# Fitting a minibinder to a haloarchaeal endonuclease III

This site asks a binder to cover exposed hydrocarbon on several helices while accommodating the acidic and basic side chains around it. Burying a nonpolar surface is generally favorable, but taking water away from a charge is costly unless a partner replaces it. The target is the DNA repair enzyme endonuclease III from Halobacteria, possibly a single domain of it, and the binder has 65 residues.

Target sequence: MKDYNQKSEILIDTAEWILEEFGSAAAFDVFVKDEDPEAVRETLLEVRGVGPKTADCVLLFAGGRVGVFPVDTHVHRIYRRLGIAPADADHEAVREVLEREVPAAKCGFGHTATIQFGRDYCTARKPACLEDPDACPMGDLCDQIGVYPATGEVVDPADAVN

Starting binder: MDLEELKEKLLEALKEVLEEYGDDDDDDYVVISRFRVGDVNFRVLFVFDGDDDDDLAAKFLFKNQ

In silico complex, binder last:
């Protein structure tokens, strides 16, 4: 339970930080929902265990903010495979592309839909297009960076030979 | 607000979420847990990274009764 002990420590530290800095959970909720999103993001990034993806998830799911596209492992993989983000883009570079190109009101839906697409079709190790090129609904829009149906191989898009 | 009861409830929620989702190293999850301390209802957001890099989502206490 090594992961439990570290996660429990971070969880309690975060709760204490919220109460110390904001006075209550309700005050923190107002801060996340109403204050300038960039200022909220910067404040959240000061918290141990909170990286950019987590801060963006807070803004999106707790704050209800538009124009926020959290980049998890699915989002990072998929938009590079599609050719929409550069193949060697890190998580922040992918986020910048998506927040620039996706309408602000659609970013939250785009994030959720992309994760579901990654679970149902564009998985890390065996994307559906490897076995059946017609199985993936994005087939006509996808550059397949790092995906090689002829050999059945999948590599990280940054390592793709194109 | 009873701070020690809040901490106990937070740890119970974490344990339940980890038992249900916690060994899935191949995927990311956002999970909302709900519990009550006294008359206050809490919603706690957990964000998990599927790469198992020990990043735990910050907890968020969102709702006052």
């Amino acid at each position: 339970m090594k992961d439990y002990n570290q996660k429990s420590e971070i969880l309690i530290d975060t709760a204490e930080w919220i109460l110390e800095e904001f006075g209550s959970a309700a005050a923190f909720d107002v801060f996340v929902k109403d204050e300038d999103p960039e200022a909220v993001r910067e404040t959240l990034l000061e918290v141990r265990g909170v990286g950019p993806k987590t801060a963006d998830c807070v803004l999106l799911f707790a704050g209800g903010r538009v124009g926020v596209f959290p980049v998890d492992t699915h989002v990072h993989r998929i938009y590079r495979r599609l050719g929409i983000a550069p193949a060697d883009a890190d998580h922040e570079a992918v986020r910048e592309v998506l927040e620039r190109e996706v309408p602000a009101a659609k970013c939250g839906f785009g994030h959720t839909a992309t994760i579901q697409f990654g679970r149902d079709y564009c998985t890390a190790r065996k994307p559906a297009c490897l076995e059946d090129p017609d199985a993936c609904p994005m087939g006509d829009l996808c550059d397949q960076i790092g995906v090689y149906p002829a050999t059945g191989e999948v590599v990280d898009p940054a390592d793709a030979v194109n | 607000m009873d701070l020690e009861e809040l901490k106990e409830k937070l740890l119970e929620a974490l344990k339940e979420v980890l038992e249900e989702y916690g060994d899935d190293d191949d995927d990311d999850y956002v999970v909302i847990s709900r519990f009550r301390v006294g008359d206050v209802n809490f919603r706690v957001l957990f964000v998990f990274d599927g790469d198992d890099d020990d990043d735990l989502a910050a907890k968020f206490l969102f709702k006052n009764q």

All structures and changes in binding here are computed, not measured. Each mutant is made from the working design, the best binder so far, and compared with it.

## L10S and D27F

In terms of binding, L10S with D27F presumably makes the binder far inferior to the working design. The binder's helical Leu10 rests against target Leu11 and Ile12, while its loop residue Asp27 hydrogen-bonds to target His74 and forms a salt bridge with Arg119. The mutant cannot be placed reliably. Lost hydrophobic cover, lost charge pairing or both could be responsible.

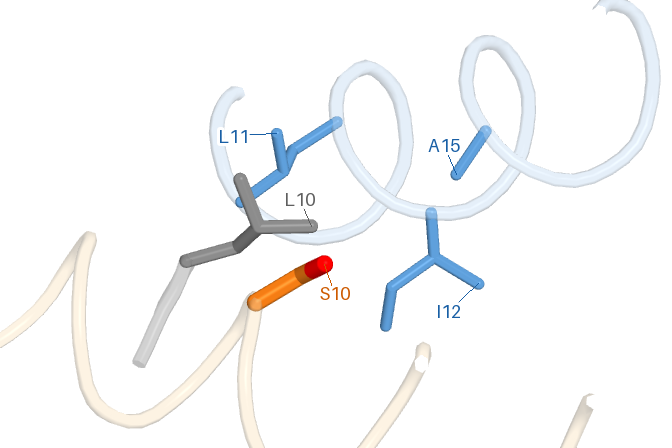
L10S beside target Leu11, Ile12 and Ala15, with the old side chain gray, the new one orange and target residues blue. Only one of the repeated predictions is pictured each time, with dashes for its possible hydrogen bonds; the text goes by what most predictions agree on, which may be fewer bonds.

## V47I and F60L

It seems that V47I with F60L is highly unfavorable to predicted binding. On the binder's second strand, Val47 meets target Lys53, Thr54 and Cys57; on the third, Phe60 meets target Phe28 and Val58. No dependable complex emerges. Both mutations preserve hydrophobicity, so shape may matter at one or both positions.

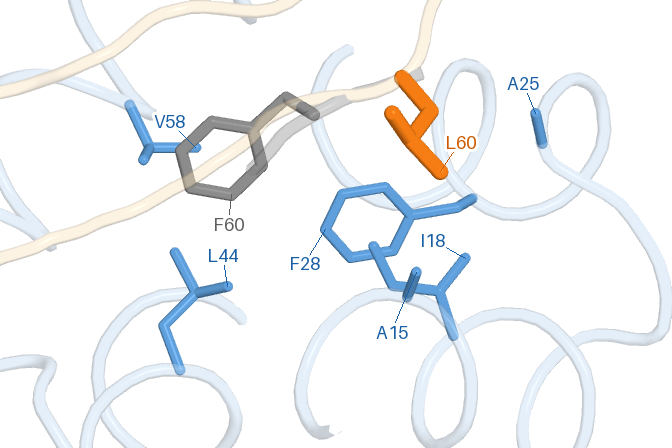
F60L, laid onto the earlier pose, near target Phe28, Leu44 and Val58.

## L6K

By the model's reckoning, L6K is a much weaker binder than the working design. Binder Leu6, in the helix, only grazes target Leu19, yet with lysine the binding mode becomes uncertain. So slight a contact does not explain the loss.

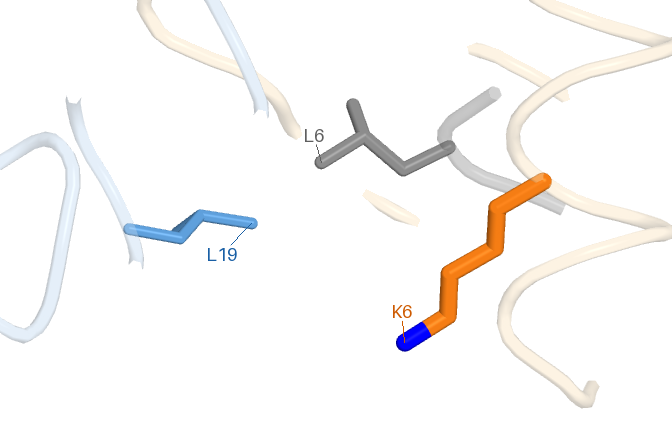
L6K beside target Leu19.

## K7R and L10D

The predicted affinity of K7R with L10D is far lower than the working design's. Binder Lys7 lies against target Ile12 and pairs with Glu16. Arginine keeps that charge, whereas Asp10 brings a carboxylate to a position facing target Leu11 and Ile12. The aspartate is the likelier culprit, but the mutations are not separated and the mutant has no trustworthy pose.

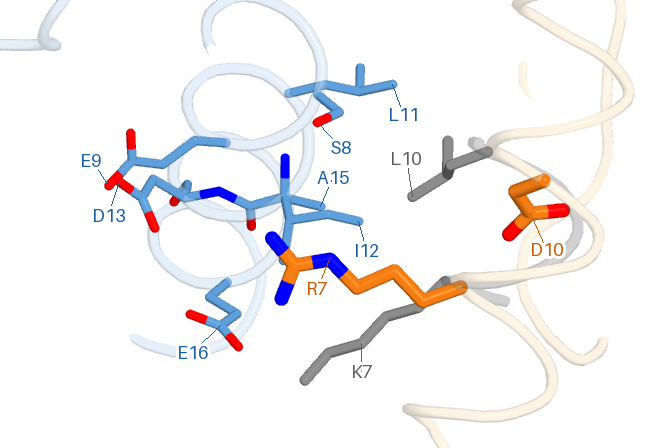
K7R and L10D, laid onto the earlier pose, near target Leu11, Ile12 and Glu16.

## L10W

Computational scoring places L10W far below the working design, without a settled binding geometry. Tryptophan is hydrophobic but may be too bulky for leucine's place against target Leu11 and Ile12. Together with the serine and aspartate mutants, this suggests a need for a medium-sized nonpolar side chain.

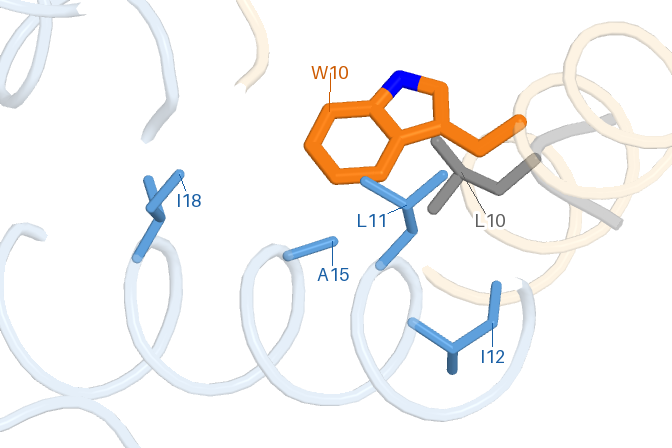
L10W near target Leu11, Ile12, Ala15 and Ile18.

## L11A and L45A

The L11A and L45A mutant is expected to bind much more weakly than the working design. Binder Leu11 reaches from the helix to target Ser8 and Ile12, and Leu45 from the second strand to target Val58 and Phe61. Alanines probably leave gaps at one or both patches, and the model finds no convincing arrangement.

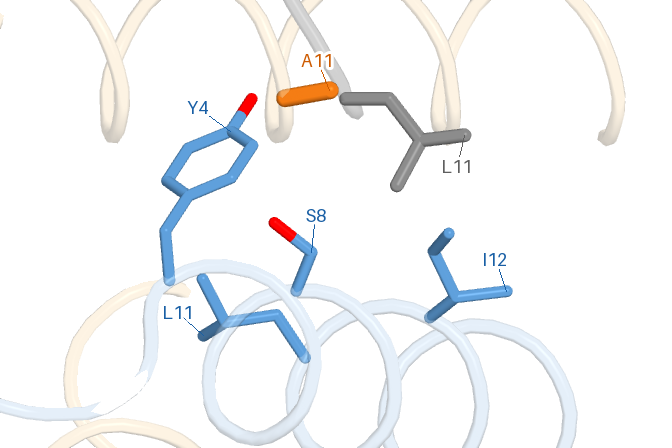
L11A near target Tyr4, Ser8, Leu11 and Ile12.

## N64D

N64D presumably makes the binder superior to the working design in modelled binding. Neither asparagine nor aspartate at this loop position touches the target consistently, so the effect appears indirect. Elsewhere, binder Phe60 gains contact with target Leu44, and binder Arg43 hydrogen-bonds to the backbone of target Ala62, though it also approaches the like-charged Lys33. N64D is carried forward.

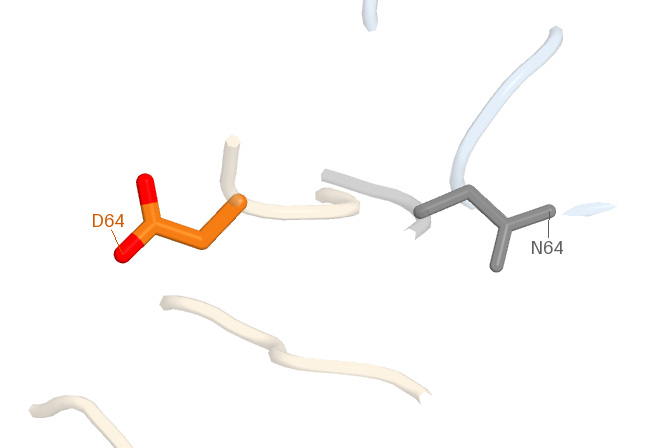
N64D, with the old binder laid onto the new pose and no target residue close enough to draw.

## R43Y

R43Y seems highly unfavorable to predicted binding. Besides its bond to target Ala62, Arg43 on the binder's second strand forms a salt bridge with target Asp29. Tyrosine cannot supply that charge, and the complex is no longer well defined. The ion pair plausibly outweighs any repulsion from target Lys33.

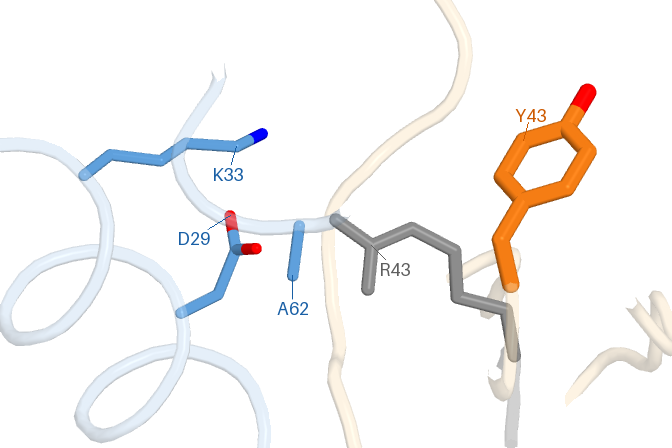
R43Y near target Asp29, Lys33 and Ala62.

## V47A and F48E

The model rates V47A with F48E a much weaker binder than the working design and cannot position it with confidence. Alanine offers less surface to target Lys53, Thr54 and Cys57. Binder Phe48 hydrogen-bonds to target Lys53 through its backbone, which glutamate could also do, so any harm there may come from losing the ring or adding charge.

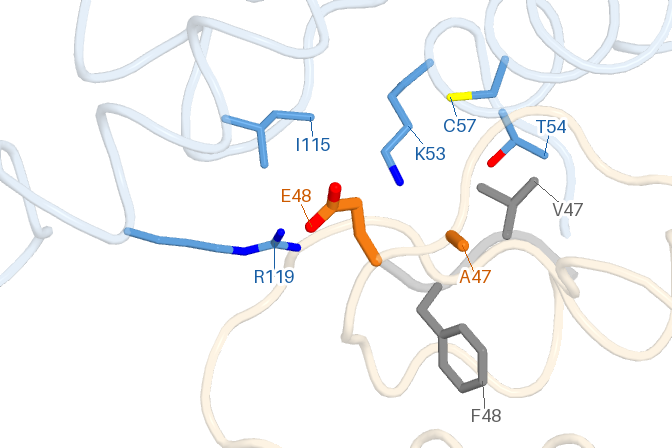
V47A and F48E, laid onto the earlier pose, near target Lys53, Thr54 and Cys57.

## L18Y and V47M

For L18Y with V47M, computed affinity is far lower than the working design's. Leu18 in the binder's helix touches target Tyr4 and Lys7. Tyrosine adds bulk there, while methionine replaces the compact, branched Val47 with a long, flexible chain. Either might spoil the fit, but there is no reliable structure to inspect.

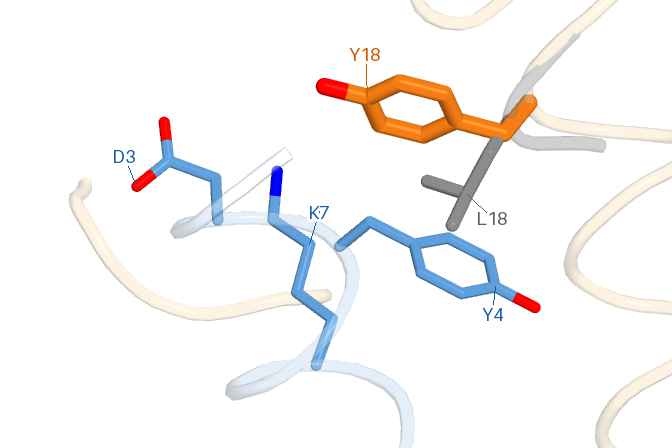
L18Y near target Asp3, Tyr4 and Lys7.

## L18H and D28K

Predicted binding puts L18H with D28K far below the working design, and the pose is unresolved. Binder Asp28, in a loop, hydrogen-bonds to the backbone of target Thr73 and, through its own backbone, to Arg119. Lysine might suit the nearby target Asp72, but it cannot accept a side-chain hydrogen bond and would approach the positive Arg119. Histidine also makes position 18 more polar, so the cause is ambiguous.

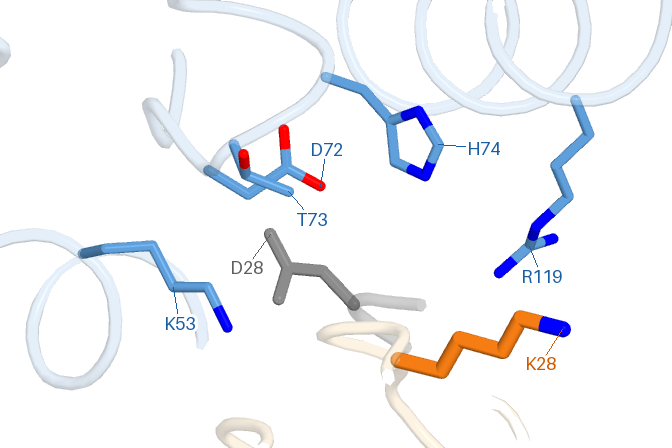
D28K, laid onto the earlier pose, near target Asp72, Thr73 and Arg119.

## D27W and L61I

The D27W and L61I mutant is predicted to bind far more weakly than the working design. Tryptophan removes the carboxylate that engages target His74 and Arg119, and isoleucine reshapes the third-strand side chain touching target Ala25. No credible complex results. As with D27F, an aromatic replacement for Asp27 accompanies a large loss, though neither is tested alone.

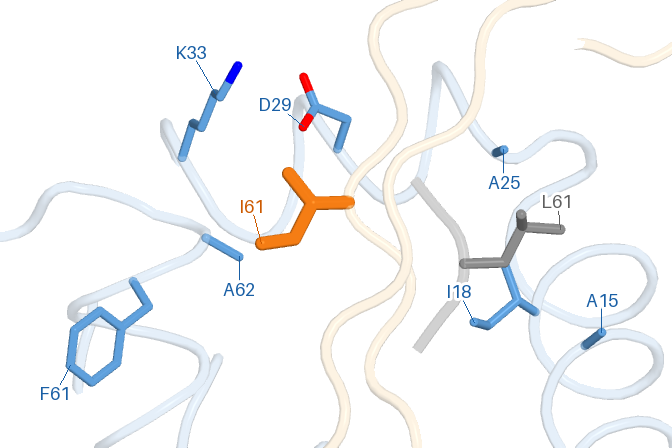
L61I, laid onto the earlier pose, near target Ala15, Ile18 and Ala25.

## Y29H and L61I

Y29H with L61I presumably leaves modelled binding on par with the working design. On the binder's first strand, His29 hydrogen-bonds to target Arg119, which tyrosine only brushed. Ile61 makes marginal contact with target Ala25 and Phe28, and binder Arg43 loses its bond to target Ala62. These changes may cancel, and neither mutation is kept. Tolerance of L61I here points toward D27W as the previous mutant's main problem.

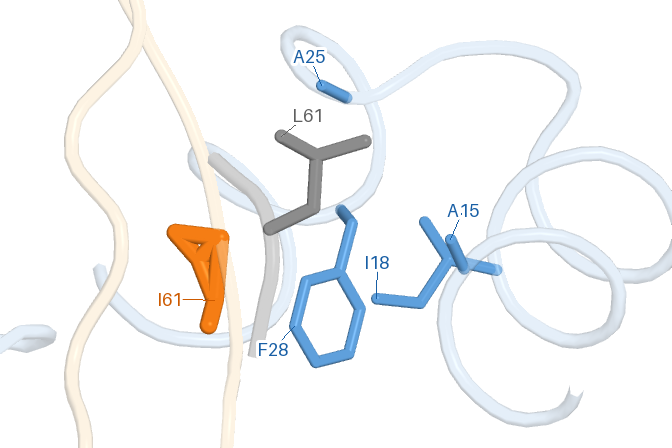
L61I near target Ala15, Ile18, Ala25 and Phe28.

## L14A and R43Y

L14A with R43Y appears strongly unfavorable to computed binding, leaving no assured pose. Binder Leu14 nestles among target Tyr4, Lys7, Ser8 and Leu11, a space alanine would fill poorly. However, R43Y alone already gives a large loss, so the cost of L14A remains unknown.

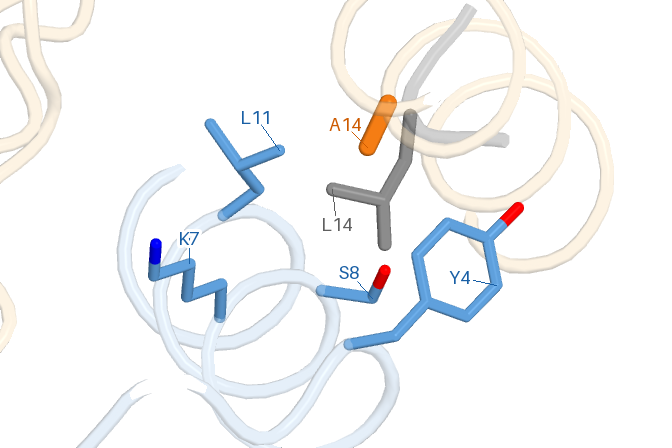
L14A among target Tyr4, Lys7, Ser8 and Leu11.

## K59A and K63Q

By the model's reckoning, K59A with K63Q is a stronger binder than the working design. Both sit on the binder's third strand. Lys59 touches target Ile10 and Leu11, whereas alanine keeps only Leu11; Gln63 retains lysine's contacts with target Ala25 and Ala26. Binder Leu18, Arg43 and Val47 lose their respective contacts with target Tyr4, Ala62 and Cys57. Added contact therefore cannot explain the gain, but removing charge beside nonpolar surface might. Both mutations are carried forward.

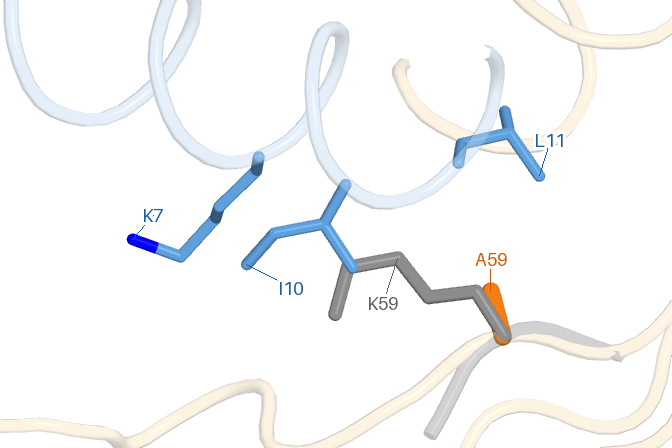
K59A near target Lys7, Ile10 and Leu11.

## L18F

Seemingly, L18F has lower predicted affinity than the working design. Binder Leu18 now touches only target Lys7, while phenylalanine also reaches Met1 and Tyr4. Binder Val47 regains target Cys57 and the backbone of binder Leu56 bonds to target Lys7, but binder Ala59 loses target Leu11. The contacts do not readily explain the decline; as with tyrosine and histidine, a ring may fit poorly here.

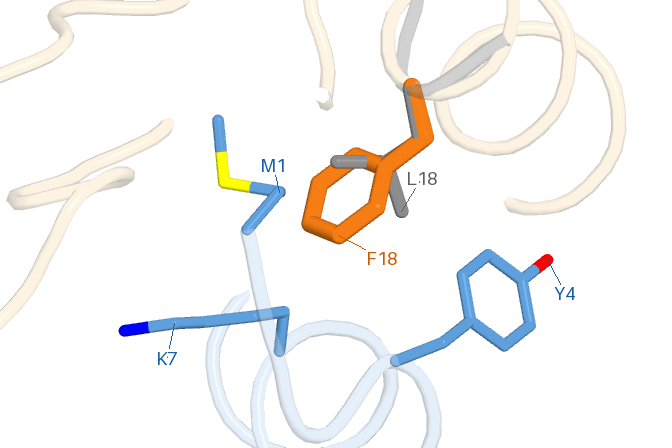
L18F near target Met1, Tyr4 and Lys7.

## D51E and A58G

Computed binding places D51E with A58G above the working design. Binder Asp51, in a loop, has no persistent partner, but the longer glutamate touches and hydrogen-bonds to target Thr73. On the third strand, Gly58 still skims target Ile10 and Thr54 but leaves Val50. Binder Leu45, Phe46 and Val47 gain contact with target Phe61, Leu11 and Cys57 respectively, while binder Asp28 loses a salt bridge to target Lys53. Longer reach, closer seating of the sheet or both may help. Both mutations are kept.

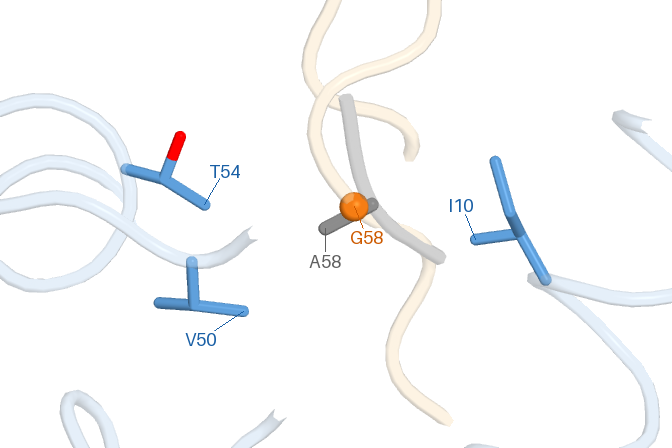
A58G near target Ile10, Val50 and Thr54.

## What the target asks of a binder

The best design carries D51E, A58G, K59A, K63Q and N64D. It is predicted to bind far better than the starting binder, with a confidently modelled interface.

Final binder: MDLEELKEKLLEALKEVLEEYGDDDDDDYVVISRFRVGDVNFRVLFVFDGEDDDDLAGAFLFQDQ

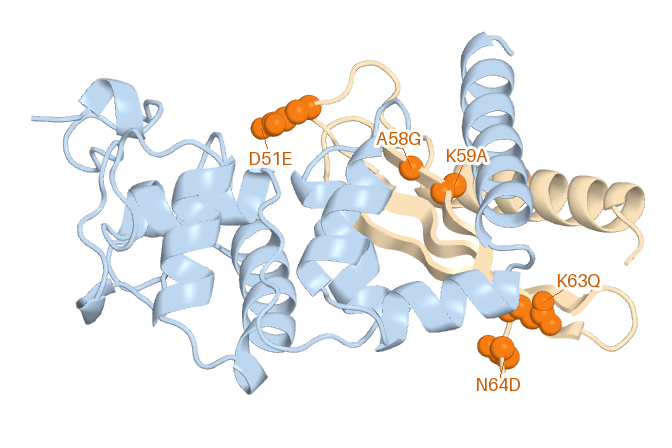
The final complex, with the target pale blue, the binder pale orange and side chains that differ from the start as orange spheres.

The predictions favor a closely fitted hydrophobic face. Binder Leu10, Leu11, Leu14 and Leu18 cover the target helix around Lys7, Ser8, Leu11 and Ile12. On the sheet, binder Leu45, Val47, Phe60 and Phe62 cover a surface including target Phe28, Cys57, Val58 and Phe61. Much of the evidence for these residues comes from contacts and paired mutations.

Around that face, the predictions favor matched polar groups: binder Arg43 for target Asp29, Asp27 for target His74 and Arg119, and Asp28 and Glu51 for target Thr73. They also favor glycine at binder position 58 alongside Glu51, uncharged residues at 59 and 63 together, and aspartate at 64.

They disfavor lysine at binder position 6, tryptophan at 10, phenylalanine at 18 and tyrosine at 43, and probably aromatic residues at 27. A larger side chain that touches more of this target is not necessarily predicted to bind it better.